A nanobody and a DUF2845 domain, mutation by mutation

The starting design is a 123-residue nanobody, a single antibody domain with three binding loops called CDR1, CDR2 and CDR3. Its target is a DUF2845 domain-containing protein from Gammaproteobacteria. How it sits there is an open question, because the modelling does not settle on a reliable arrangement of the pair. Nothing here was made or tested: structures and binding outcomes alike are computed.

The target sequence: MKTLPCLFAATLLLASTANANTFRCESKLVSVGDRTVEVQRKCGEPASRNFIGYSETTSGRQEMQVEEWVYGPNNGMYHYLRFVGGRLSEIDSQRN

The starting nanobody: DVQLVESGGGLVQPGGSLRLSCAASGFTFSSYFMGWFRQAPGKEREFIGGINKSGSLTYYAVSVKGRFTISRDNSKNTLYLQMNSLRPEDTAVYYCAALSGGHWLRPDSYAYWGQGTLVTVSS

Here is the predicted structure of the unmutated complex.
Amino acid sequence: MKTLPCLFAATLLLASTANANTFRCESKLVSVGDRTVEVQRKCGEPASRNFIGYSETTSGRQEMQVEEWVYGPNNGMYHYLRFVGGRLSEIDSQRN
Amino acid sequence: DVQLVESGGGLVQPGGSLRLSCAASGFTFSSYFMGWFRQAPGKEREFIGGINKSGSLTYYAVSVKGRFTISRDNSKNTLYLQMNSLRPEDTAVYYCAALSGGHWLRPDSYAYWGQGTLVTVSS
């Protein structure tokens, strides 16, 4: 009868630390949807910026530029912020 | 044991099309961002595109934008690359790879690699 707790645990494990909706830089918070200028104003210059290329949705409606900004290391963590069309779309935090 | 095996490479005329497949085994394919890379003779391995875990979003380098299409079928553990409007500059060994994390463009960010399949675009 208690298979749901195991599914909860598996679901929580699959909700990896690799993706988040917010990133804290010092006392400020940036969120998925924020524009590049806002992220830079709040978090300062990233350690690196990389132009990845272009993204497409399943619908193929629009090509949008993809940039990757790297912040860190902070306590051994690197934070990869991916901007699609100038908006923060993905935050991936990894310990190297 | 983890394997990625590319297939579908060959010789094709400029303007032609090829479809590459990458068969995955030995890991949970659906849990990985997957990338396609290529390496021309005497050049470094180049990221050409990628696809998120669900297949809902694809990403393309400038050099292939509008000509290449990436897809995946998680029920078949297979990654695909449709290459259209091929040019001689697309001649390379093509690799699929599974991201461990970090920089998408860096080969060092990928945990698992295929052996590669040769694509030659020549008249």

Residues are numbered sequentially along each chain, without an antibody numbering scheme. Each trial mutates the best design so far and is compared with it.

Trial 1 is W104Y, which trades the binder's Trp104 in CDR3 for a smaller aromatic residue. With the starting complex so uncertain, the tryptophan has no known partners. Versus the starting design, W104Y is predicted to bind worse. The tyrosine variant cannot be placed reliably either, so no contacts explain the loss, and the tryptophan stays.

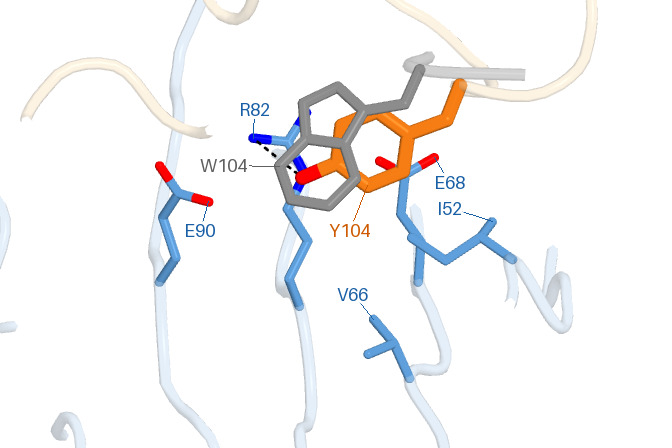
W104Y, with the old side chain in gray, the new one in orange, and target residues including Ile52, Glu68 and Arg82 in blue. Dashes in these pictures mark polar contacts in a single prediction; some don't hold up in repeat predictions, and the text doesn't count them.

Trial 2, H103N+L105R, changes the binder residues on either side, His103 and Leu105, whose partners are equally unknown. After these mutations, the binder is expected to lose affinity relative to the start. Its position remains unresolved, and the effect of the asparagine cannot be separated from that of the arginine. Neither is kept.

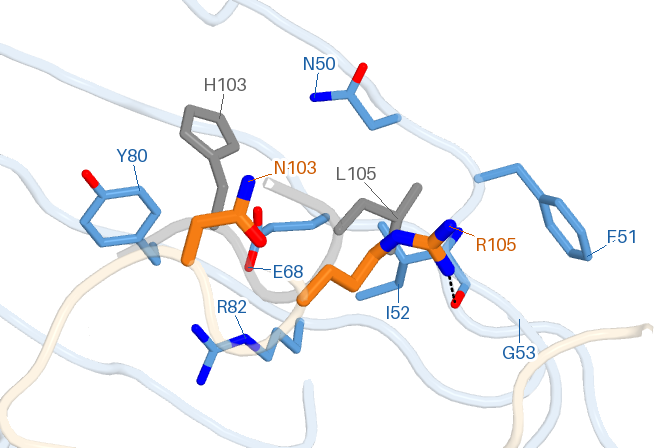
H103N+L105R, shown with the target's Asn50, Ile52, Glu68 and Tyr80.

Trial 3 returns to the binder's Trp104 with W104I, replacing the broad ring system with a compact, branched hydrocarbon. Swap in W104I and the nanobody ends up a stronger predicted binder. It now has a defined position, with Ile104 resting against Ile52 and Arg82 on the target's strands. Since isoleucine outranks tryptophan while tyrosine falls below it, this spot probably suits a modest aliphatic group better than an aromatic ring. W104I is carried forward.

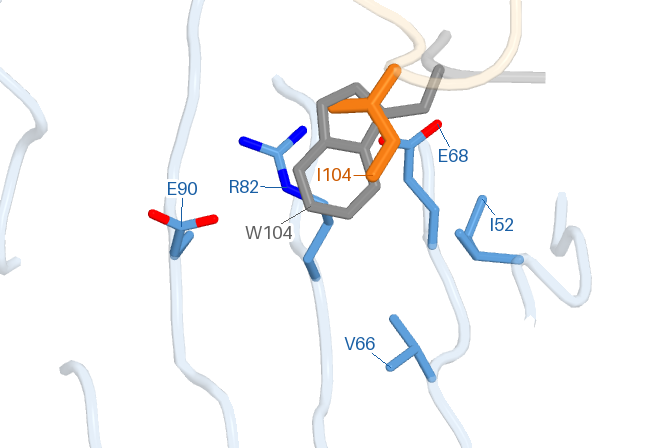
W104I among the target's Ile52, Val66, Glu68, Arg82 and Glu90.

Trial 4 is L57I+L99Q. The binder's Leu57, in CDR2, only grazes the target's Ser55, Glu56 and Ser89, while Leu99, in CDR3, just reaches the target's Asp92. Given this pair, the model expects improved binding. The new Ile57 lies against the target's Glu90, and Gln99 has the same faint contact as its predecessor. Branching closer to the backbone may give position 57 a snugger fit, though neither mutation is tried alone. Both join the best design so far.

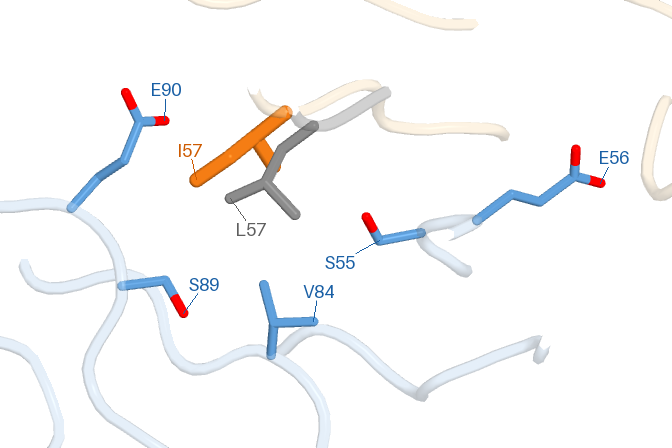
L57I beside the target's Ser55, Glu56, Ser89 and Glu90.

Trial 5 is Y59N+G102R. The binder's Tyr59, in CDR2, lies against the target's Val66, Arg82 and Glu90 and hydrogen bonds to that glutamate. Gly102, in CDR3, brushes the target's Glu68, Tyr80, Arg82, Asp92 and Gln94. With both replaced, predicted affinity worsens sharply. The binder no longer has a dependable placement. Losing the tyrosine's broad surface could be responsible, as could forcing a long, charged side chain into a glycine's space. The pair is dropped.

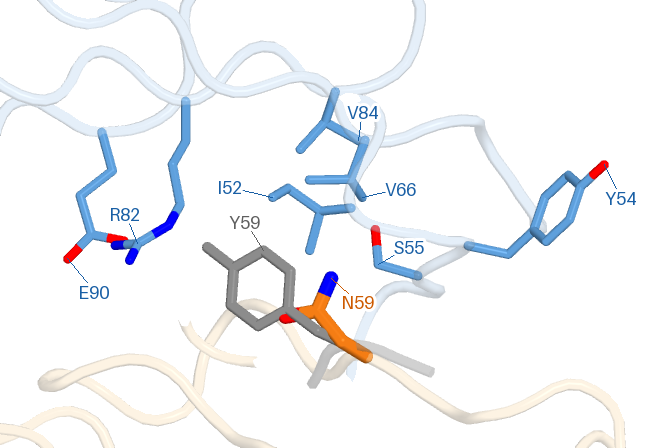
Y59N with the target's Tyr54, Val66, Arg82 and Glu90.

Trial 6, T58L+Y59W, enlarges the ring at the binder's Tyr59 and also changes Thr58, whose backbone hydrogen bonds to the target's Ser55. The computed outcome, compared with the best design so far, is a large loss. The complex is too uncertain to read contacts from. Tryptophan is wider than tyrosine and lacks its hydroxyl, so being aromatic may not be enough here, although the leucine could contribute. Neither mutation stays.

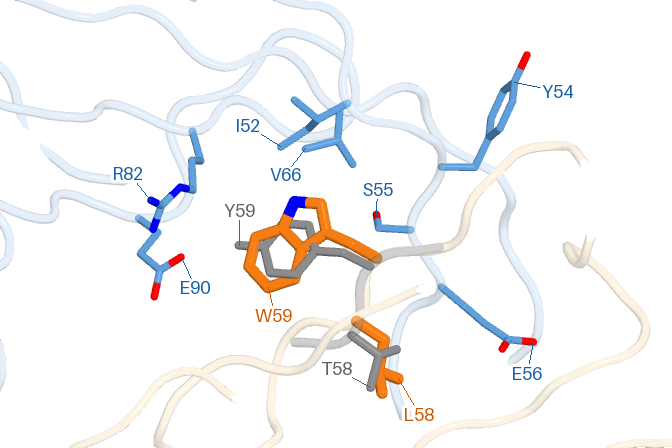
T58L+Y59W near the target's Ser55, Glu56, Val66, Arg82 and Glu90.

Trial 7, Y59W+H103I, pairs the same tryptophan with a change at the binder's His103, which hydrogen bonds to the target's Glu68 and leans on its Tyr80. Versus the best design so far, this variant is predicted to bind far worse.

Here the contacts can be read. Trp59 meets the target's Ile52, Val66 and Arg82 but no longer its Glu90. Ile103 gives up the histidine's partners for the target's Asn50, and the binder's framework residue Val62 loses touch with the target's Phe51. A plausible reading is that nonpolar contact cannot make up for the lost hydrogen bonds to the glutamates. The variant is set aside.

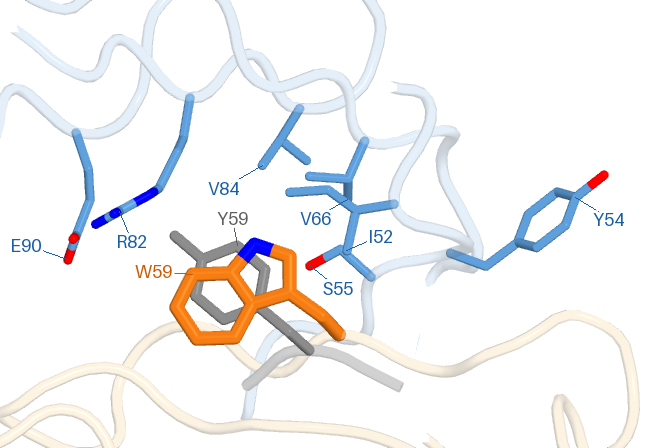
Y59W with the target's Ile52, Val66, Arg82 and Glu90.

Trial 8 is H103S alone, putting a small polar side chain where the histidine meets the target's Glu68 and Tyr80. After H103S, the binder is expected to show roughly the same affinity as the best design so far. Serine preserves both the hydrogen bond and the contact with the tyrosine, though elsewhere the binder's Asn52 stops pressing against the target's Glu90. This suggests that hydrogen bonding matters more at position 103 than the ring does. With no predicted gain, histidine remains.

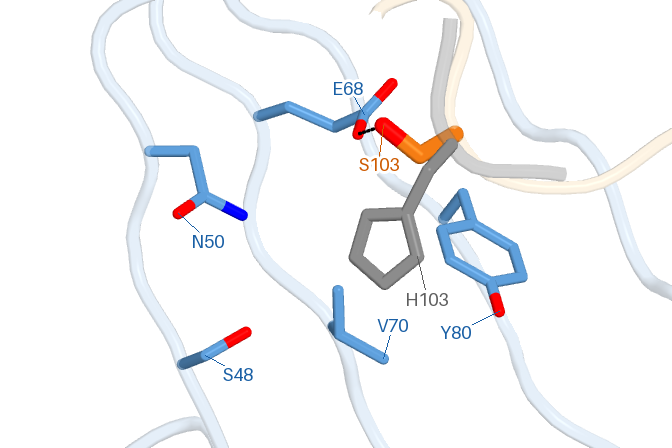
H103S beside the target's Asn50, Glu68, Val70 and Tyr80.

Trial 9 is F33R+L105Y. The binder's Phe33, in CDR1, skims the target's Arg82 and Glu90, and its Leu105 rests on the target's Ile52. Swap in both and the nanobody ends up with about the same predicted binding as the best design so far.

Quite a lot shifts all the same. Arg33 forms a salt bridge with the target's Asp92 but comes close to the positive charge of the target's Arg82. Tyr105 spreads over the target's Asn50, Ile52 and Glu68, hydrogen bonding to the asparagine. Meanwhile the binder's Asn52 lets go of the target's Glu90, and Ile104 comes off the target's Ile52. The gains and losses may simply cancel, and the pair is not kept.

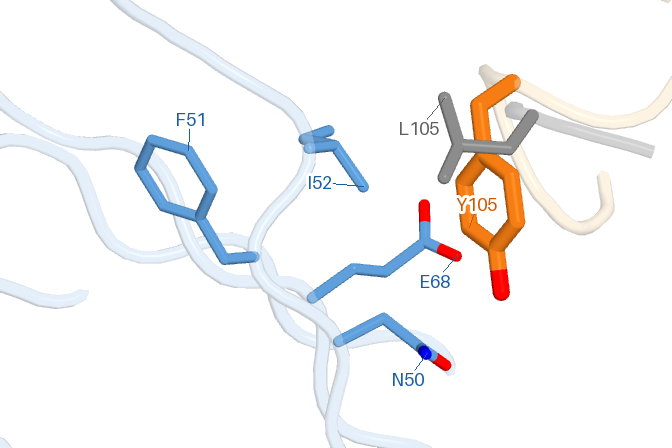
L105Y with the target's Asn50, Phe51, Ile52 and Glu68.

Trial 10, Y59W+G101Y, again replaces the tyrosine that bonds to the target's Glu90. It also adds a ring at the binder's Gly101, which lightly contacts the target's Asp92 and Gln94. Given these mutations, the model expects greatly diminished binding. No trustworthy arrangement emerges, and both are discarded. Y59W has now fared badly with three different companions, which casts suspicion on it without isolating its effect.

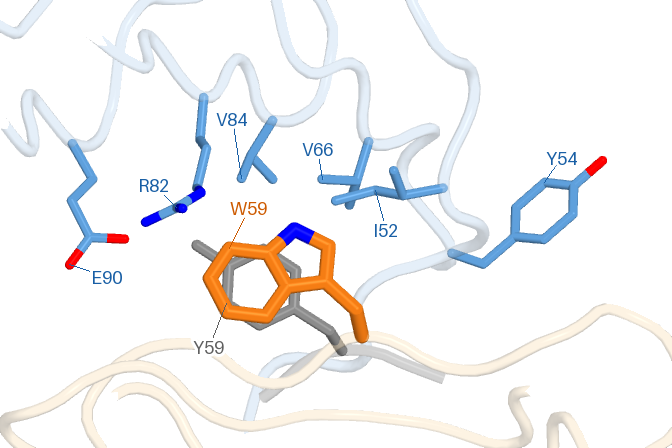
Y59W amid the target's Ile52, Tyr54, Val66, Arg82 and Glu90.

Trial 11 is Y59N+L105M. It removes the binder's tyrosine ring from the target's Val66, Arg82 and Glu90, and substitutes a flexible methionine for the leucine on the target's Ile52. Predicted affinity for the target worsens greatly. The binder's position is again uncertain. Methionine is a fairly conservative replacement for leucine, so the missing tyrosine seems the likelier cause. The best design so far is unchanged.

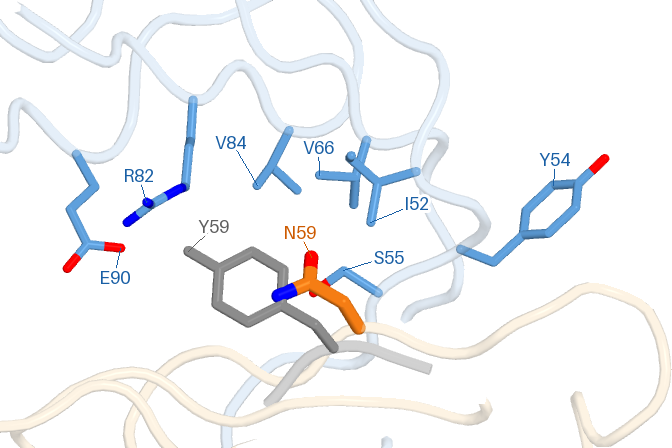
Y59N near the target's Val66, Arg82, Val84 and Glu90.

Trial 12 is G102T+I104V. The binder's Gly102 makes only glancing contacts, while its Ile104 sits against the target's Ile52 and Arg82 and uses its backbone to hydrogen bond to the target's Glu68. The modelled outcome, against the best design so far, is a heavy loss. There is no reliable complex to inspect. Threonine might crowd or stiffen the loop, and the shorter valine might leave a gap. Neither goes forward.

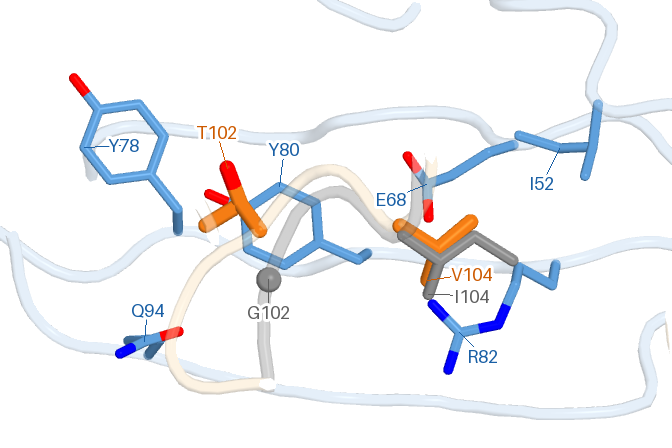
G102T+I104V laid onto the earlier design's pose, with the target's Ile52, Glu68, Tyr80, Arg82 and Gln94.

Trial 13 is G102Y by itself, placing a large ring where the binder's glycine passes by target residues such as Tyr80 and Gln94. Versus the best design so far, G102Y is predicted to bind far worse. This single change is enough to unsettle the modelled complex. Glycine fits into tight spaces and allows backbone angles that other residues resist, and either property could matter here despite its faint contacts. The glycine stays.

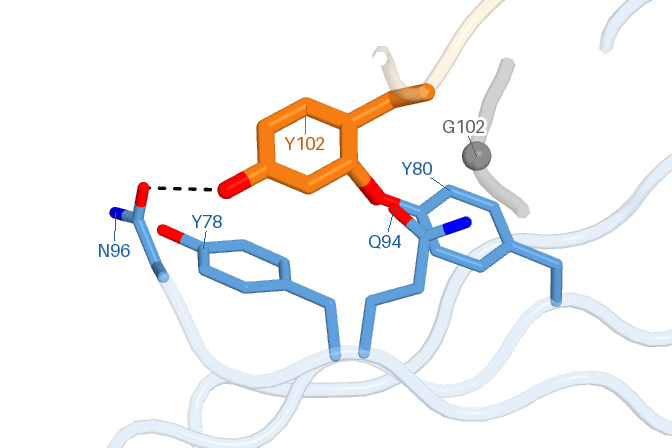
G102Y with the target's Tyr78, Tyr80, Gln94 and Asn96.

Trial 14 is N52D+L105S. The binder's Asn52, in CDR2, touches and hydrogen bonds to the target's Glu90, while its Leu105 covers the target's Ile52. After these mutations, the binder is expected to show a steep loss in affinity.

Asp52 has no lasting contact with the target, and Ser105 hardly reaches the target's Ile52. The binder's Ile57 also comes away from the target's Glu90, although the backbone of Gly102 gains a hydrogen bond to the target's Asp92. Aspartate is probably repelled by the glutamate, and serine offers little nonpolar surface, so either could contribute. Both are dropped.

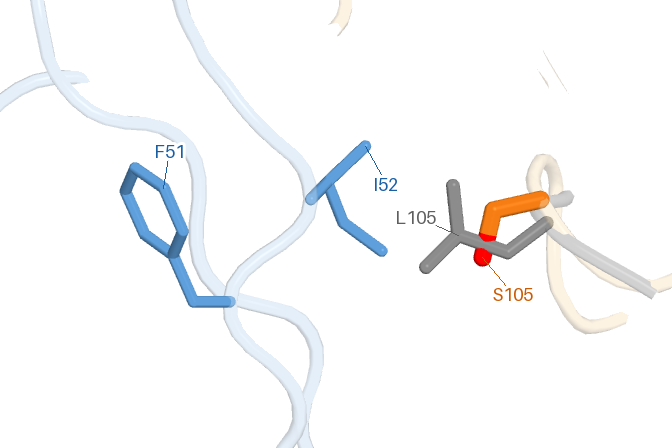
L105S beside the target's Phe51 and Ile52.

Trial 15, G102A+I104T, adds just a methyl group at the binder's Gly102 and puts a polar residue where Ile104 meets the target's Ile52 and Arg82. Swap in this pair and the nanobody ends up a much weaker predicted binder. It cannot be placed with any certainty, and the pair is rejected. Perhaps even alanine is too much at position 102, but a hydroxyl facing the target's isoleucine could also account for the result.

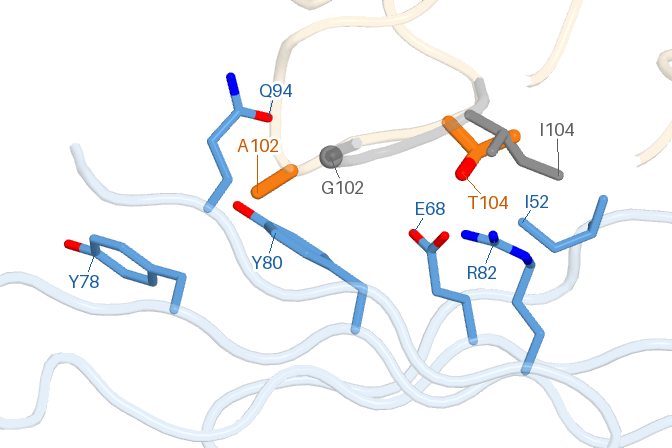
G102A+I104T laid onto the earlier design's pose, with the target's Ile52, Glu68, Tyr80, Arg82 and Gln94.

Trial 16 is T58R+L105F. The binder's Thr58 holds the target's Ser55 through a backbone hydrogen bond, and its Leu105 contacts the target's Ile52. Given these mutations, the model expects improved binding.

Arg58 retains the backbone bond and adds a salt bridge to the target's Glu56. Phe105 keeps the contact with the target's Ile52 and extends to its Asn50. Each appears to build on an existing interaction, one through complementary charge and the other through a wider surface, though their shares cannot be separated. Both enter the best design so far.

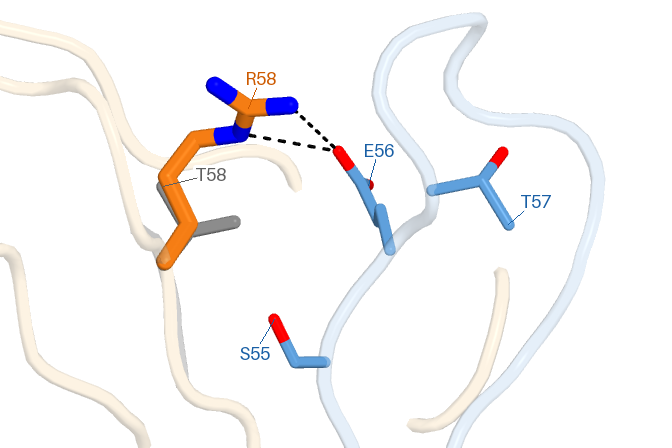
T58R with the target's Ser55, Glu56 and Thr57, the old binder laid onto the new pose.

Trial 17 is S31D+S100R. The binder's Ser31, in CDR1, has no consistent partner, and Ser100, in CDR3, only grazes the target's Ala15 and Gln94. Predicted affinity is roughly maintained. Asp31 still finds no steady partner, and Arg100 just brushes the target's Gln94. The backbone of the binder's Gly102 switches its hydrogen bond from the target's Gln94 to its Asp92. The new charges probably lie too near the fringe to matter much, and they are not kept.

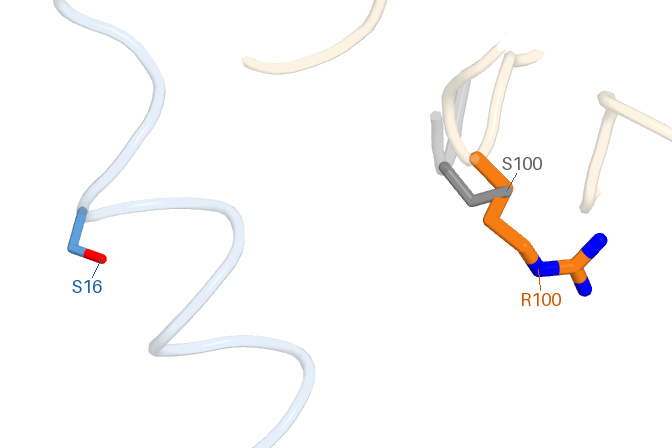
S100R shown with the target's Ser16.

The best design overall is the one from trial 16. It carries L57I+T58R+L99Q+W104I+L105F, has a confidently modelled interface, and is predicted to bind far better than the start.

Its sequence: DVQLVESGGGLVQPGGSLRLSCAASGFTFSSYFMGWFRQAPGKEREFIGGINKSGSIRYYAVSVKGRFTISRDNSKNTLYLQMNSLRPEDTAVYYCAAQSGGHIFRPDSYAYWGQGTLVTVSS

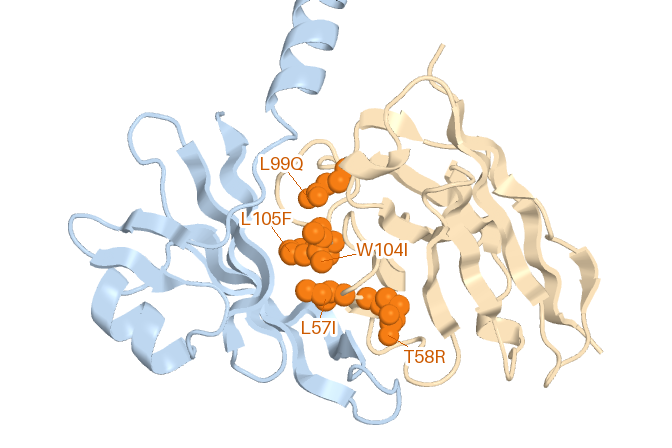
The whole final complex, with the target in pale blue, the binder in pale orange and the side chains that differ from the start as orange spheres.

The predictions favor a binder that covers this target's strands with CDR2 and CDR3. In CDR2, that means a neutral hydrogen bond donor at Asn52, a branched hydrocarbon at Ile57 and a ring with a hydroxyl at Tyr59, all gathered around the target's Glu90. A positive side chain at binder position 58 complements the target's Glu56, and the binder's Lys53 hydrogen bonds to the target's Asn19. The framework takes part too, although no trial varies it: Tyr60 pairs backbone to backbone with the target's Tyr54, Val62 rests on the target's Phe51, and Lys65 forms a salt bridge with the target's Glu63.

In CDR3, the predictions favor glycine at 102, followed at 103 by a side chain that can hydrogen bond to the target's Glu68, either histidine or serine. Position 104 does best with isoleucine against the target's Ile52 and Arg82, the only predicted gain traced to a single mutation. Position 105 suits a large, mostly nonpolar side chain, such as phenylalanine, across the target's Asn50 and Ile52.

They argue most directly against bulk at binder position 102 and aromatic rings at 104. On the weaker evidence of paired mutations, they also discourage replacing Tyr59, shrinking Ile104, putting a small polar residue at 105, or bringing a negative charge up to the target's Glu90.